Interviewer: The target is a bacterial L-dopachrome isomerase, with this sequence: MPYIKVQTNQEVEAEQGLLKKLSAEMAEKLGKPESYVMTAMEADLKMTFGGSTEKTAFVEVNSIGLKQSMTAELSKFICEFLEKELGIDKDRIYIKFSDVPRVMWGWDGNTF

The starting binder is a nanobody: EVQLVESGGGLVQAGGSLRLSCAASGFTLGDAILDWYRQAPGKQRVVVASIPNEDRLYYSNSVKGRFTISRDNAKNTVYLQMNSLKPEDTAVYYCAAFPMEGTSGPDYQYWGQGTQVTVSS

Co-folded model of the target and the binder:
């Protein structure tokens, strides 16, 4: 039941392909079935980081049962992924990790 | 070790019924998400029925009203009752269990090897 959102000031031409790749990798990293994984992207945004308009991204990783012990490895993966795919320097990527209780995650008119 | 073993697949005429079983060993089903997936030839594996928590059932639109997922905690087993079968239900059916809170990573997904269901017209 992960939701991963990427916000960036970069133009992304193959957004669907990028999101599909991110979905598969994050499902594996989080140990969740990909059928429950959602990915989204907002590209071509007006953003600053450190007062600069250079390439940057903000990533939200929301998942049921996300342990704090996993976040360093996930940060490494996401930063490498975005550097490779979008050319964004790792030191210009913020990631917010959120552990979500199952009763706070709605789906199909109910919760998990 | 941990295993999920499906059984009950086979060849059936359209309009017929089958009951699939998925016996779990090496862990207790507990509060895991319990799914039945299917994979038709050349298609992606998709969820068709789920027990996402003990109070709730999910069915994809393609099987709603025809398939029933259930569990028997005493037997540590998940079932899929498939009625009014159609040729488009032909697929390999997989049982899966996904631990919930306190577990993450690639080693916390349990999958069966699958059972073939073939529906002839």
């Amino acid at each position: 039941m992960p939701y991963i959102k990427v916000q960036t000031n970069q133009e992304v031409e193959a957004e669907q392909g990028l999101l599909k790749k991110l979905s598969a990798e994050m499902a594996e990293k989080l140990g969740k079935p990909e059928s429950y994984v959602m990915t989204a992207m907002e590209a071509d945004l007006k953003m600053t980081f450190g007062g600069s308009t250079e390439k940057t991204a903000f990533v939200e990783v929301n998942s049921i049962g996300l342990k704090q012990s996993m976040t360093a490895e996930l940060s490494k993966f996401i930063c490498e992924f975005l550097e490779k795919e979008l050319g964004i320097d790792k030191d210009r990527i913020y990631i917010k990790f959120s552990d979500v209780p199952r009763v706070m995650w709605g789906w199909d008119g109910n919760t998990f | 070790e941990v295993q999920l073993v499906e059984s009950g697949g086979g060849l059936v005429q359209a309009g017929g019924s089958l009951r699939l079983s998925c016996a779990a060993s090496g862990f207790t089903l507990g509060d895991a998400i319990l799914d039945w997936y299917r994979q038709a030839p050349g298609k992606q594996r998709v969820v068709v029925a789920s027990i996402p928590n003990e109070d709730r059932l999910y069915y994809s639109n393609s099987v709603k009203g025809r398939f029933t997922i259930s569990r028997d905690n005493a037997k540590n087993t998940v079932y899929l009752q498939m009625n009014s079968l159609k040729p488009e239900d032909t697929a390999v059916y997989y049982c899966a269990a996904f631990p919930m809170e306190g577990t993450s990573g690639p080693d916390y997904q349990y999958w069966g090897q699958g059972t073939q269901v073939t529906v002839s017209s």

Where on the target does it sit?

Designer: The site includes target M1, the stretch from E28 to Y36, the area around I64, and the C-terminal region from V100 to F112. Numbering runs sequentially along each chain, without an antibody scheme. All structures and outcomes here are computed predictions, and none is a measurement.

Interviewer: Call the best design so far the incumbent. What does binder mutation R56->H do in CDR2?

Designer: The arginine lies against target W107, D108 and N110, with a salt bridge to D108 and hydrogen bonds to that loop's backbone. With histidine, predicted binding is greatly improved, and this variant becomes the incumbent. The ring still meets target W107 and N110 and hydrogen-bonds to D108 and the T111 backbone, while binder D55 gains a backbone bond to target N110. A compact polar ring probably fits this loop better.

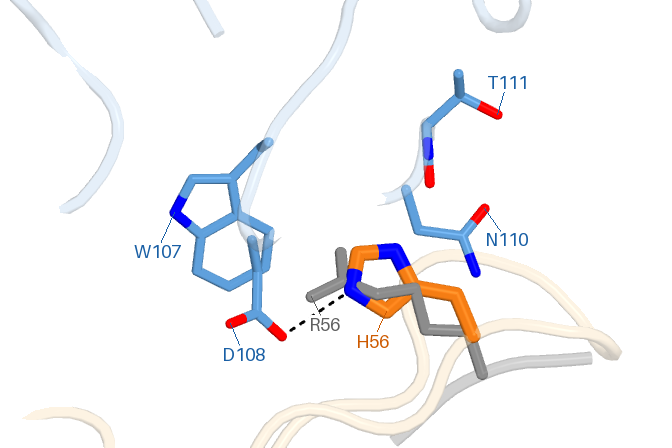
R56->H beside target W107, D108, N110 and T111, with the old side chain gray, the new one orange and target residues blue. In every panel, a dashed line is a polar contact in that particular model; the text goes by what most predictions agree on, which may be fewer bonds.

Interviewer: And E101->D in CDR3?

Designer: The glutamate has no stable contact with the target. Predicted binding is essentially unchanged, so the incumbent stays. Aspartate finds no lasting partner either, which may be why length matters little in this design.

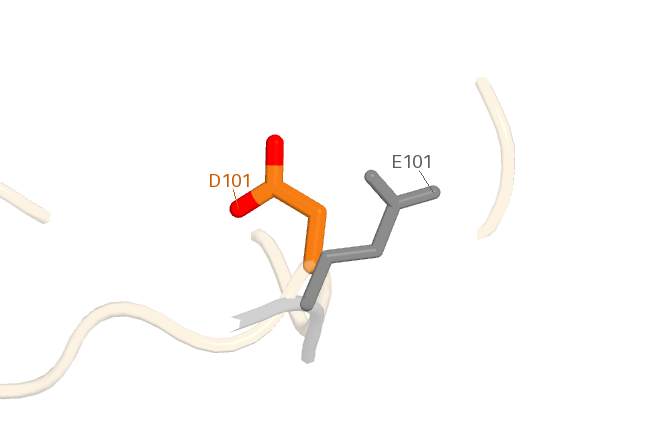
E101->D, with no target residue near enough to draw.

Interviewer: What about S50->F in CDR2?

Designer: The serine hydrogen-bonds to target Y36. The modelled interface deteriorates sharply, and the binder can no longer be placed reliably. A phenyl ring is probably too bulky for this space.

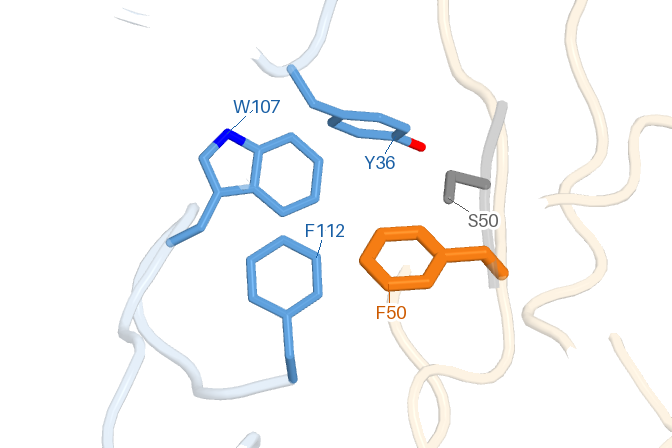
S50->F with target Y36, W107 and F112.

Interviewer: How does Y58->I fare, also in CDR2?

Designer: The tyrosine rests against target W107 and D108. Predicted binding is greatly reduced, and no dependable arrangement of the complex emerges. A branched aliphatic group presumably cannot replace the broad ring beside the tryptophan.

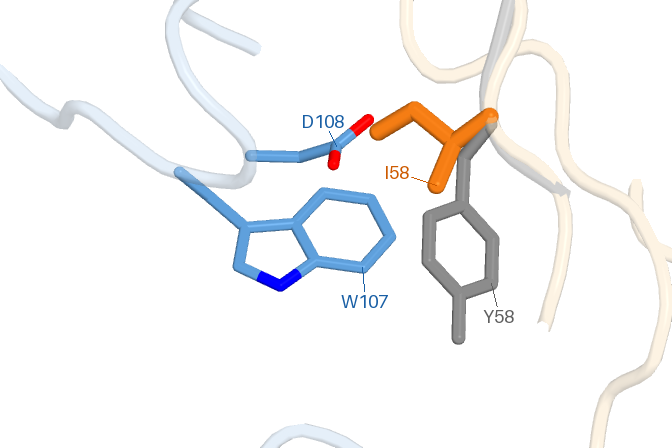
Y58->I laid onto the earlier design's pose, with target W107 and D108.

Interviewer: And Y58->M?

Designer: Starting from the same tyrosine contacts, the modelled interaction gets much weaker. Methionine only grazes target Y36, and binder I33 regaining contact there does not compensate. Together these variants suggest that hydrophobicity alone is not enough here.

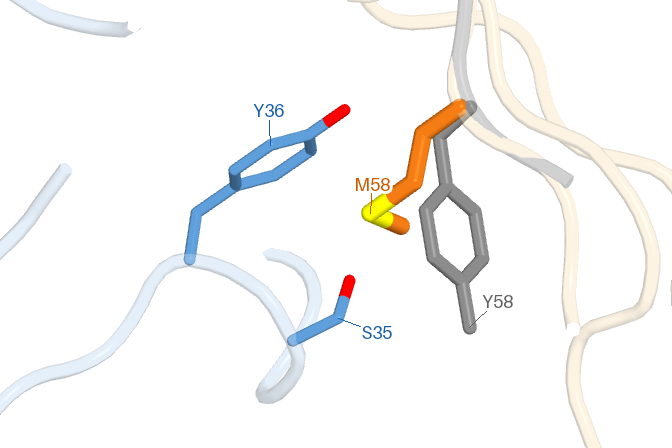
Y58->M with target S35 and Y36, the old binder laid onto the new pose.

Interviewer: What happens with P106->Y in CDR3?

Designer: The proline just brushes target E28 and G31. Predicted binding is reduced. Tyrosine makes only glancing contact with target K29, L30 and G31, and binder Q109 loses its contact with target G31. Proline may matter mainly for the loop's shape.

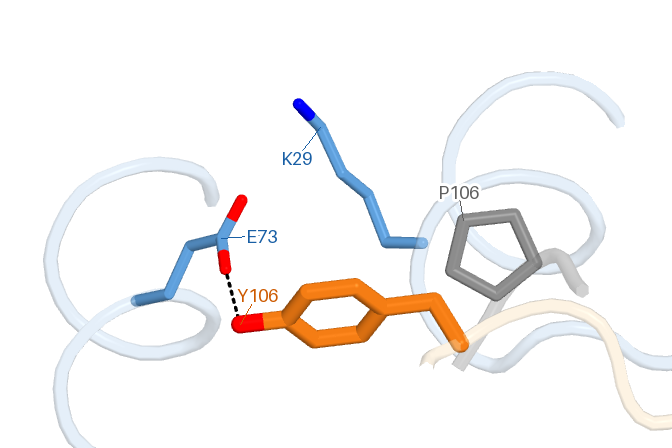
P106->Y with target K29 and E73, the old binder laid onto the new pose.

Interviewer: Further along CDR3, what about Q109->L?

Designer: The glutamine touches target G31 and P33 and hydrogen-bonds to the K32 backbone. The modelled interface improves, giving a new incumbent. Leucine stays against target P33 and forms a main-chain hydrogen bond with G31. Binder F98 now reaches target M1, binder M100 reaches target F112, and binder P99 gains a backbone bond to target K32, although binder I33 and Y37 lose contacts. A nonpolar neighbour for the target proline seems to help CDR3 settle.

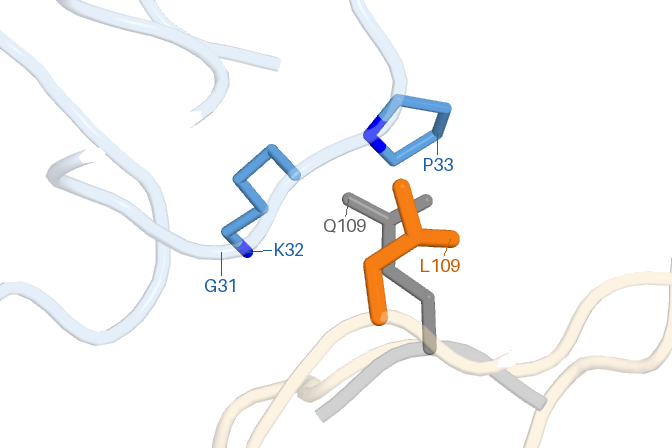
Q109->L with target G31, K32 and P33.

Interviewer: What does P106->G do on that background?

Designer: Here the proline has no persistent target contact. The modelled interaction gets weaker. The binder shifts, glycine skims target M70, and binder P99 and E101 lose hydrogen bonds to target K32 and R102, respectively. As with tyrosine, the likely cost is losing proline's restraint on the loop.

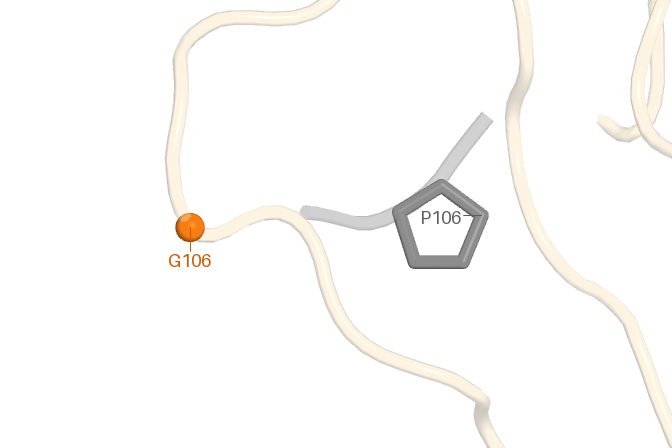
P106->G, the old binder laid onto the new pose, with no target residue in drawing range.

Interviewer: And P52->I in CDR2?

Designer: The proline sits against target W107 and F112, with a backbone hydrogen bond to R102. Predicted binding is about the same, and the incumbent stands. Isoleucine preserves those contacts, apparently offering comparable nonpolar surface, though binder P99 loses its bond to target K32.

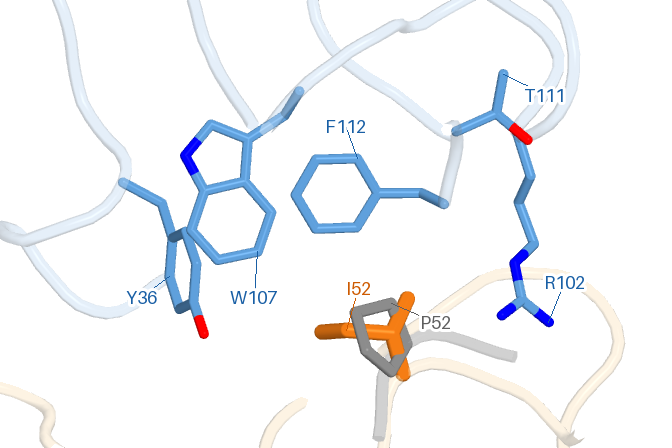
P52->I with target Y36, R102, W107, T111 and F112.

Interviewer: How about F98->L in CDR3?

Designer: The phenylalanine spans target M1, P33 and Y36. With leucine, the modelled interface deteriorates. It meets target K32 instead, and binder P99, M100 and E101 each give up an interaction. The ring probably both fills this patch and positions the following residues.

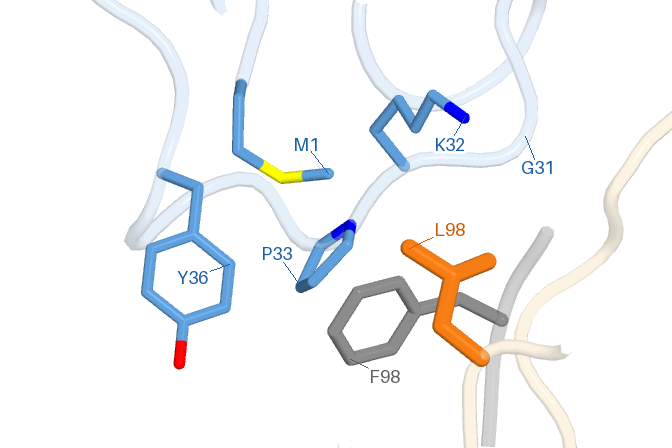
F98->L with target M1, G31, K32, P33 and Y36.

Interviewer: In CDR1, what does D31->Y do?

Designer: In this incumbent the aspartate only lightly touches target R102. The mutation leaves predicted binding effectively unchanged and is not kept. Tyrosine finds no stable partner, and contacts gained elsewhere, such as binder I33 with target F112, bring no clear benefit.

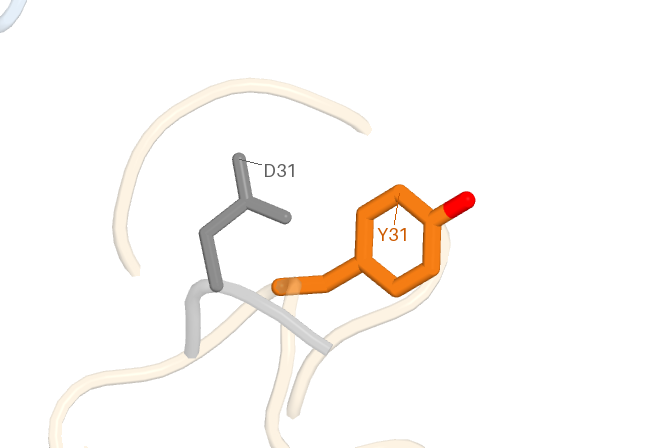
D31->Y, the old binder laid onto the new pose, with no target residue near enough to show.

Interviewer: What about S50->V?

Designer: The serine now makes only marginal contact with target Y36. Predicted binding is reduced. Valine's contact is just as marginal, while binder D55 and H56 lose hydrogen bonds to target N110 and T111, respectively. Given the phenylalanine variant, added bulk here probably disturbs CDR2.

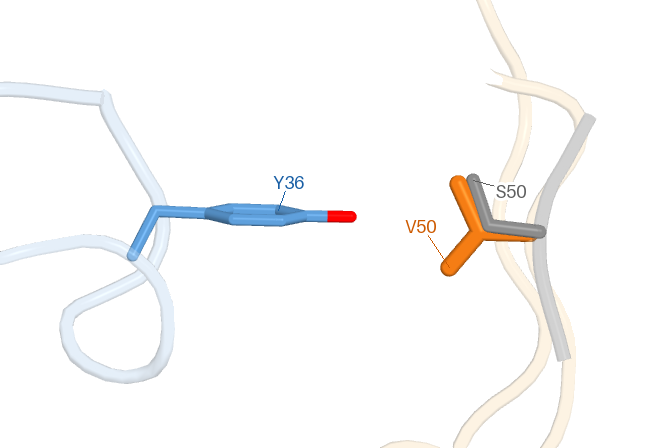
S50->V with target Y36.

Interviewer: And D35->I in CDR1?

Designer: The aspartate lies against target Y36 and hydrogen-bonds to it. The modelled interaction gets far weaker. Isoleucine keeps the contact but cannot form the bond, and binder F98 also parts from target Y36. That tyrosine seems to need a polar partner.

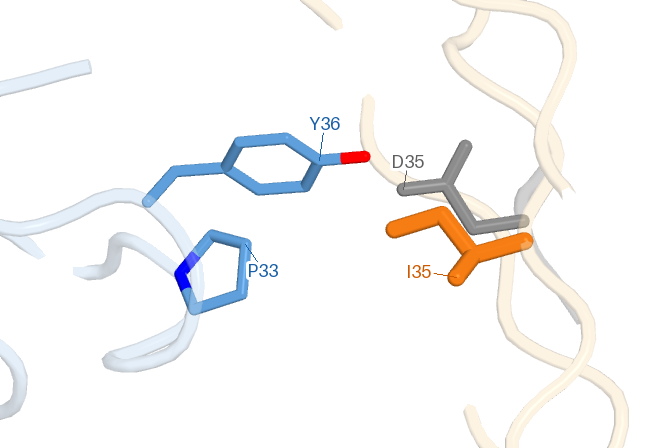
D35->I with target P33 and Y36.

Interviewer: How does D35->E compare?

Designer: It replaces the same partner of target Y36, and the modelled interface deteriorates severely. Glutamate retains the hydrogen bond, yet binder P99, M100 and E101 lose interactions, which a new salt bridge from binder D107 to target K32 does not offset. Both variants suggest that aspartate's short reach matters along with its polarity.

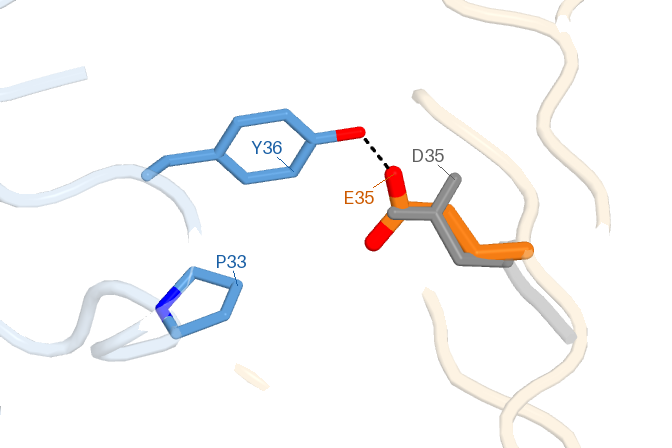
D35->E with target P33 and Y36.

Interviewer: What happens with H56->S?

Designer: The histidine touches target W107 and N110 and bonds to D108 and the T111 backbone. Serine makes the modelled interaction weaker. It keeps only the contact with target N110, and binder D55 loses its backbone bond there. Serine is probably too small to span the loop.

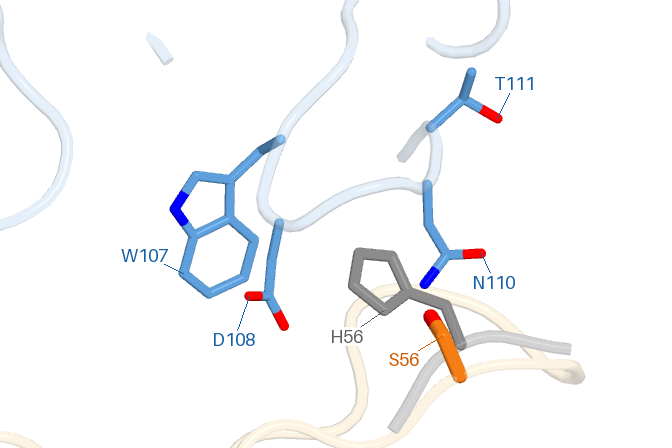
H56->S with target W107, D108, N110 and T111.

Interviewer: What does E101->D do in the current incumbent?

Designer: The glutamate now hydrogen-bonds to the backbone of target R102. Predicted binding is improved, and the variant becomes the incumbent. Aspartate keeps that bond and nestles against target I64, P101 and R102, while binder P99 gains contact with target G31. This mutation was neutral before Q109->L, which plausibly seated CDR3 where a shorter side chain fits.

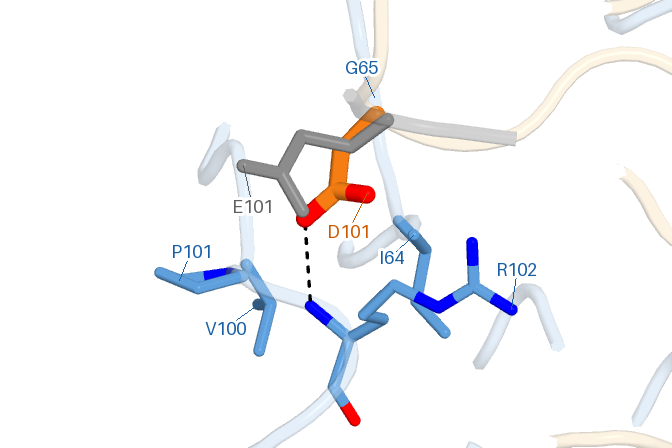
E101->D with target I64, G65, V100, P101 and R102.

Interviewer: And P52->A?

Designer: The proline still meets target W107 and F112 and bonds through its backbone to R102. Predicted binding is sharply reduced, with no trustworthy placement of the binder. Since isoleucine was tolerated, lost nonpolar bulk is a likelier cause than lost rigidity.

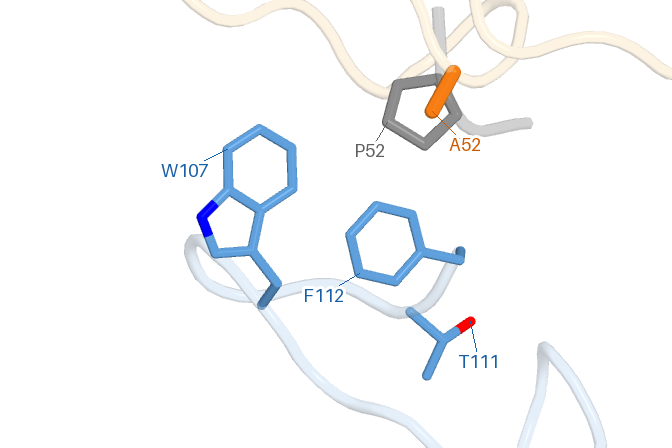
P52->A with target W107, T111 and F112.

Interviewer: Next door, what about N53->Y?

Designer: The asparagine touches target F112 and hydrogen-bonds to the T111 backbone. The modelled interface deteriorates. Tyrosine stays on target F112 but bonds to N110 instead, and binder P52, D55 and H56 each lose an interaction. The larger ring may displace its neighbours.

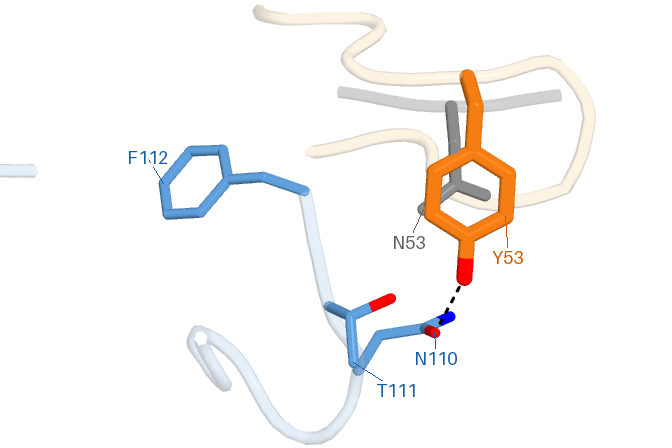
N53->Y with target N110, T111 and F112.

Interviewer: And L57->F in CDR2?

Designer: The leucine scarcely reaches target D108. Predicted binding is about unchanged, so the incumbent stays. Phenylalanine makes the same faint contact, suggesting that this position is peripheral.

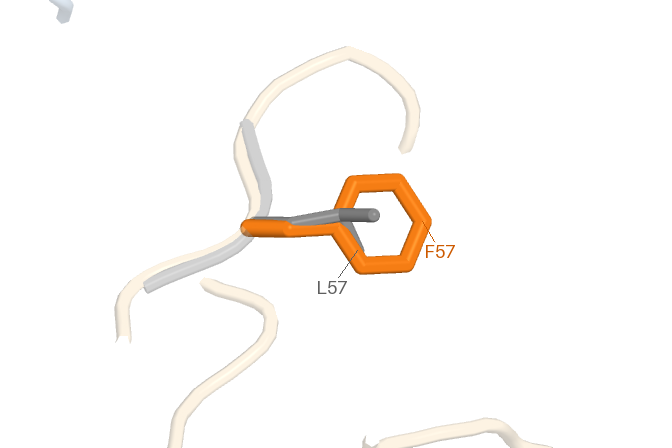
L57->F, with no target residue close enough to draw.

Interviewer: Which design comes out best overall?

Designer: The one carrying R56->H/E101->D/Q109->L. Its interface is predicted with confidence, and its modelled interaction is much stronger than the starting design's. Its sequence is: EVQLVESGGGLVQAGGSLRLSCAASGFTLGDAILDWYRQAPGKQRVVVASIPNEDHLYYSNSVKGRFTISRDNAKNTVYLQMNSLKPEDTAVYYCAAFPMDGTSGPDYLYWGQGTQVTVSS

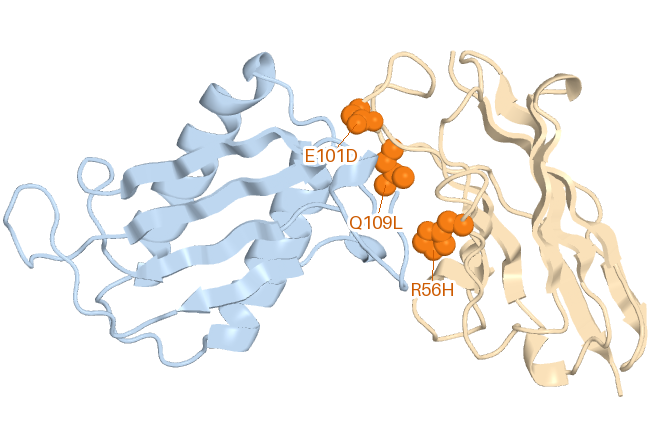
The whole final complex, target pale blue and binder pale orange, with side chains that differ from the start as orange spheres.

Interviewer: So what does this target want from a binder?

Designer: Against the target loop from W107 to F112, the predictions favor a closely fitted CDR2: proline or isoleucine for nonpolar bulk at binder position 52, a compact amide at 53, histidine's polar ring at 56 and an aromatic tyrosine at 58. Around target Y36, they favor a short acid at binder position 35 and a small serine at 50. In CDR3, they favor phenylalanine at 98 and leucine at 109 against target P33, proline at binder position 106, probably for shape, and, with that leucine present, aspartate at 101.

They argue against adding bulk at binder positions 50 or 53, shrinking 52 or 56 to very small residues, swapping the rings at 58 or 98 for aliphatic chains, and making 35 longer or nonpolar. Aromatic substitutions at 31 and 57 bring no predicted gain.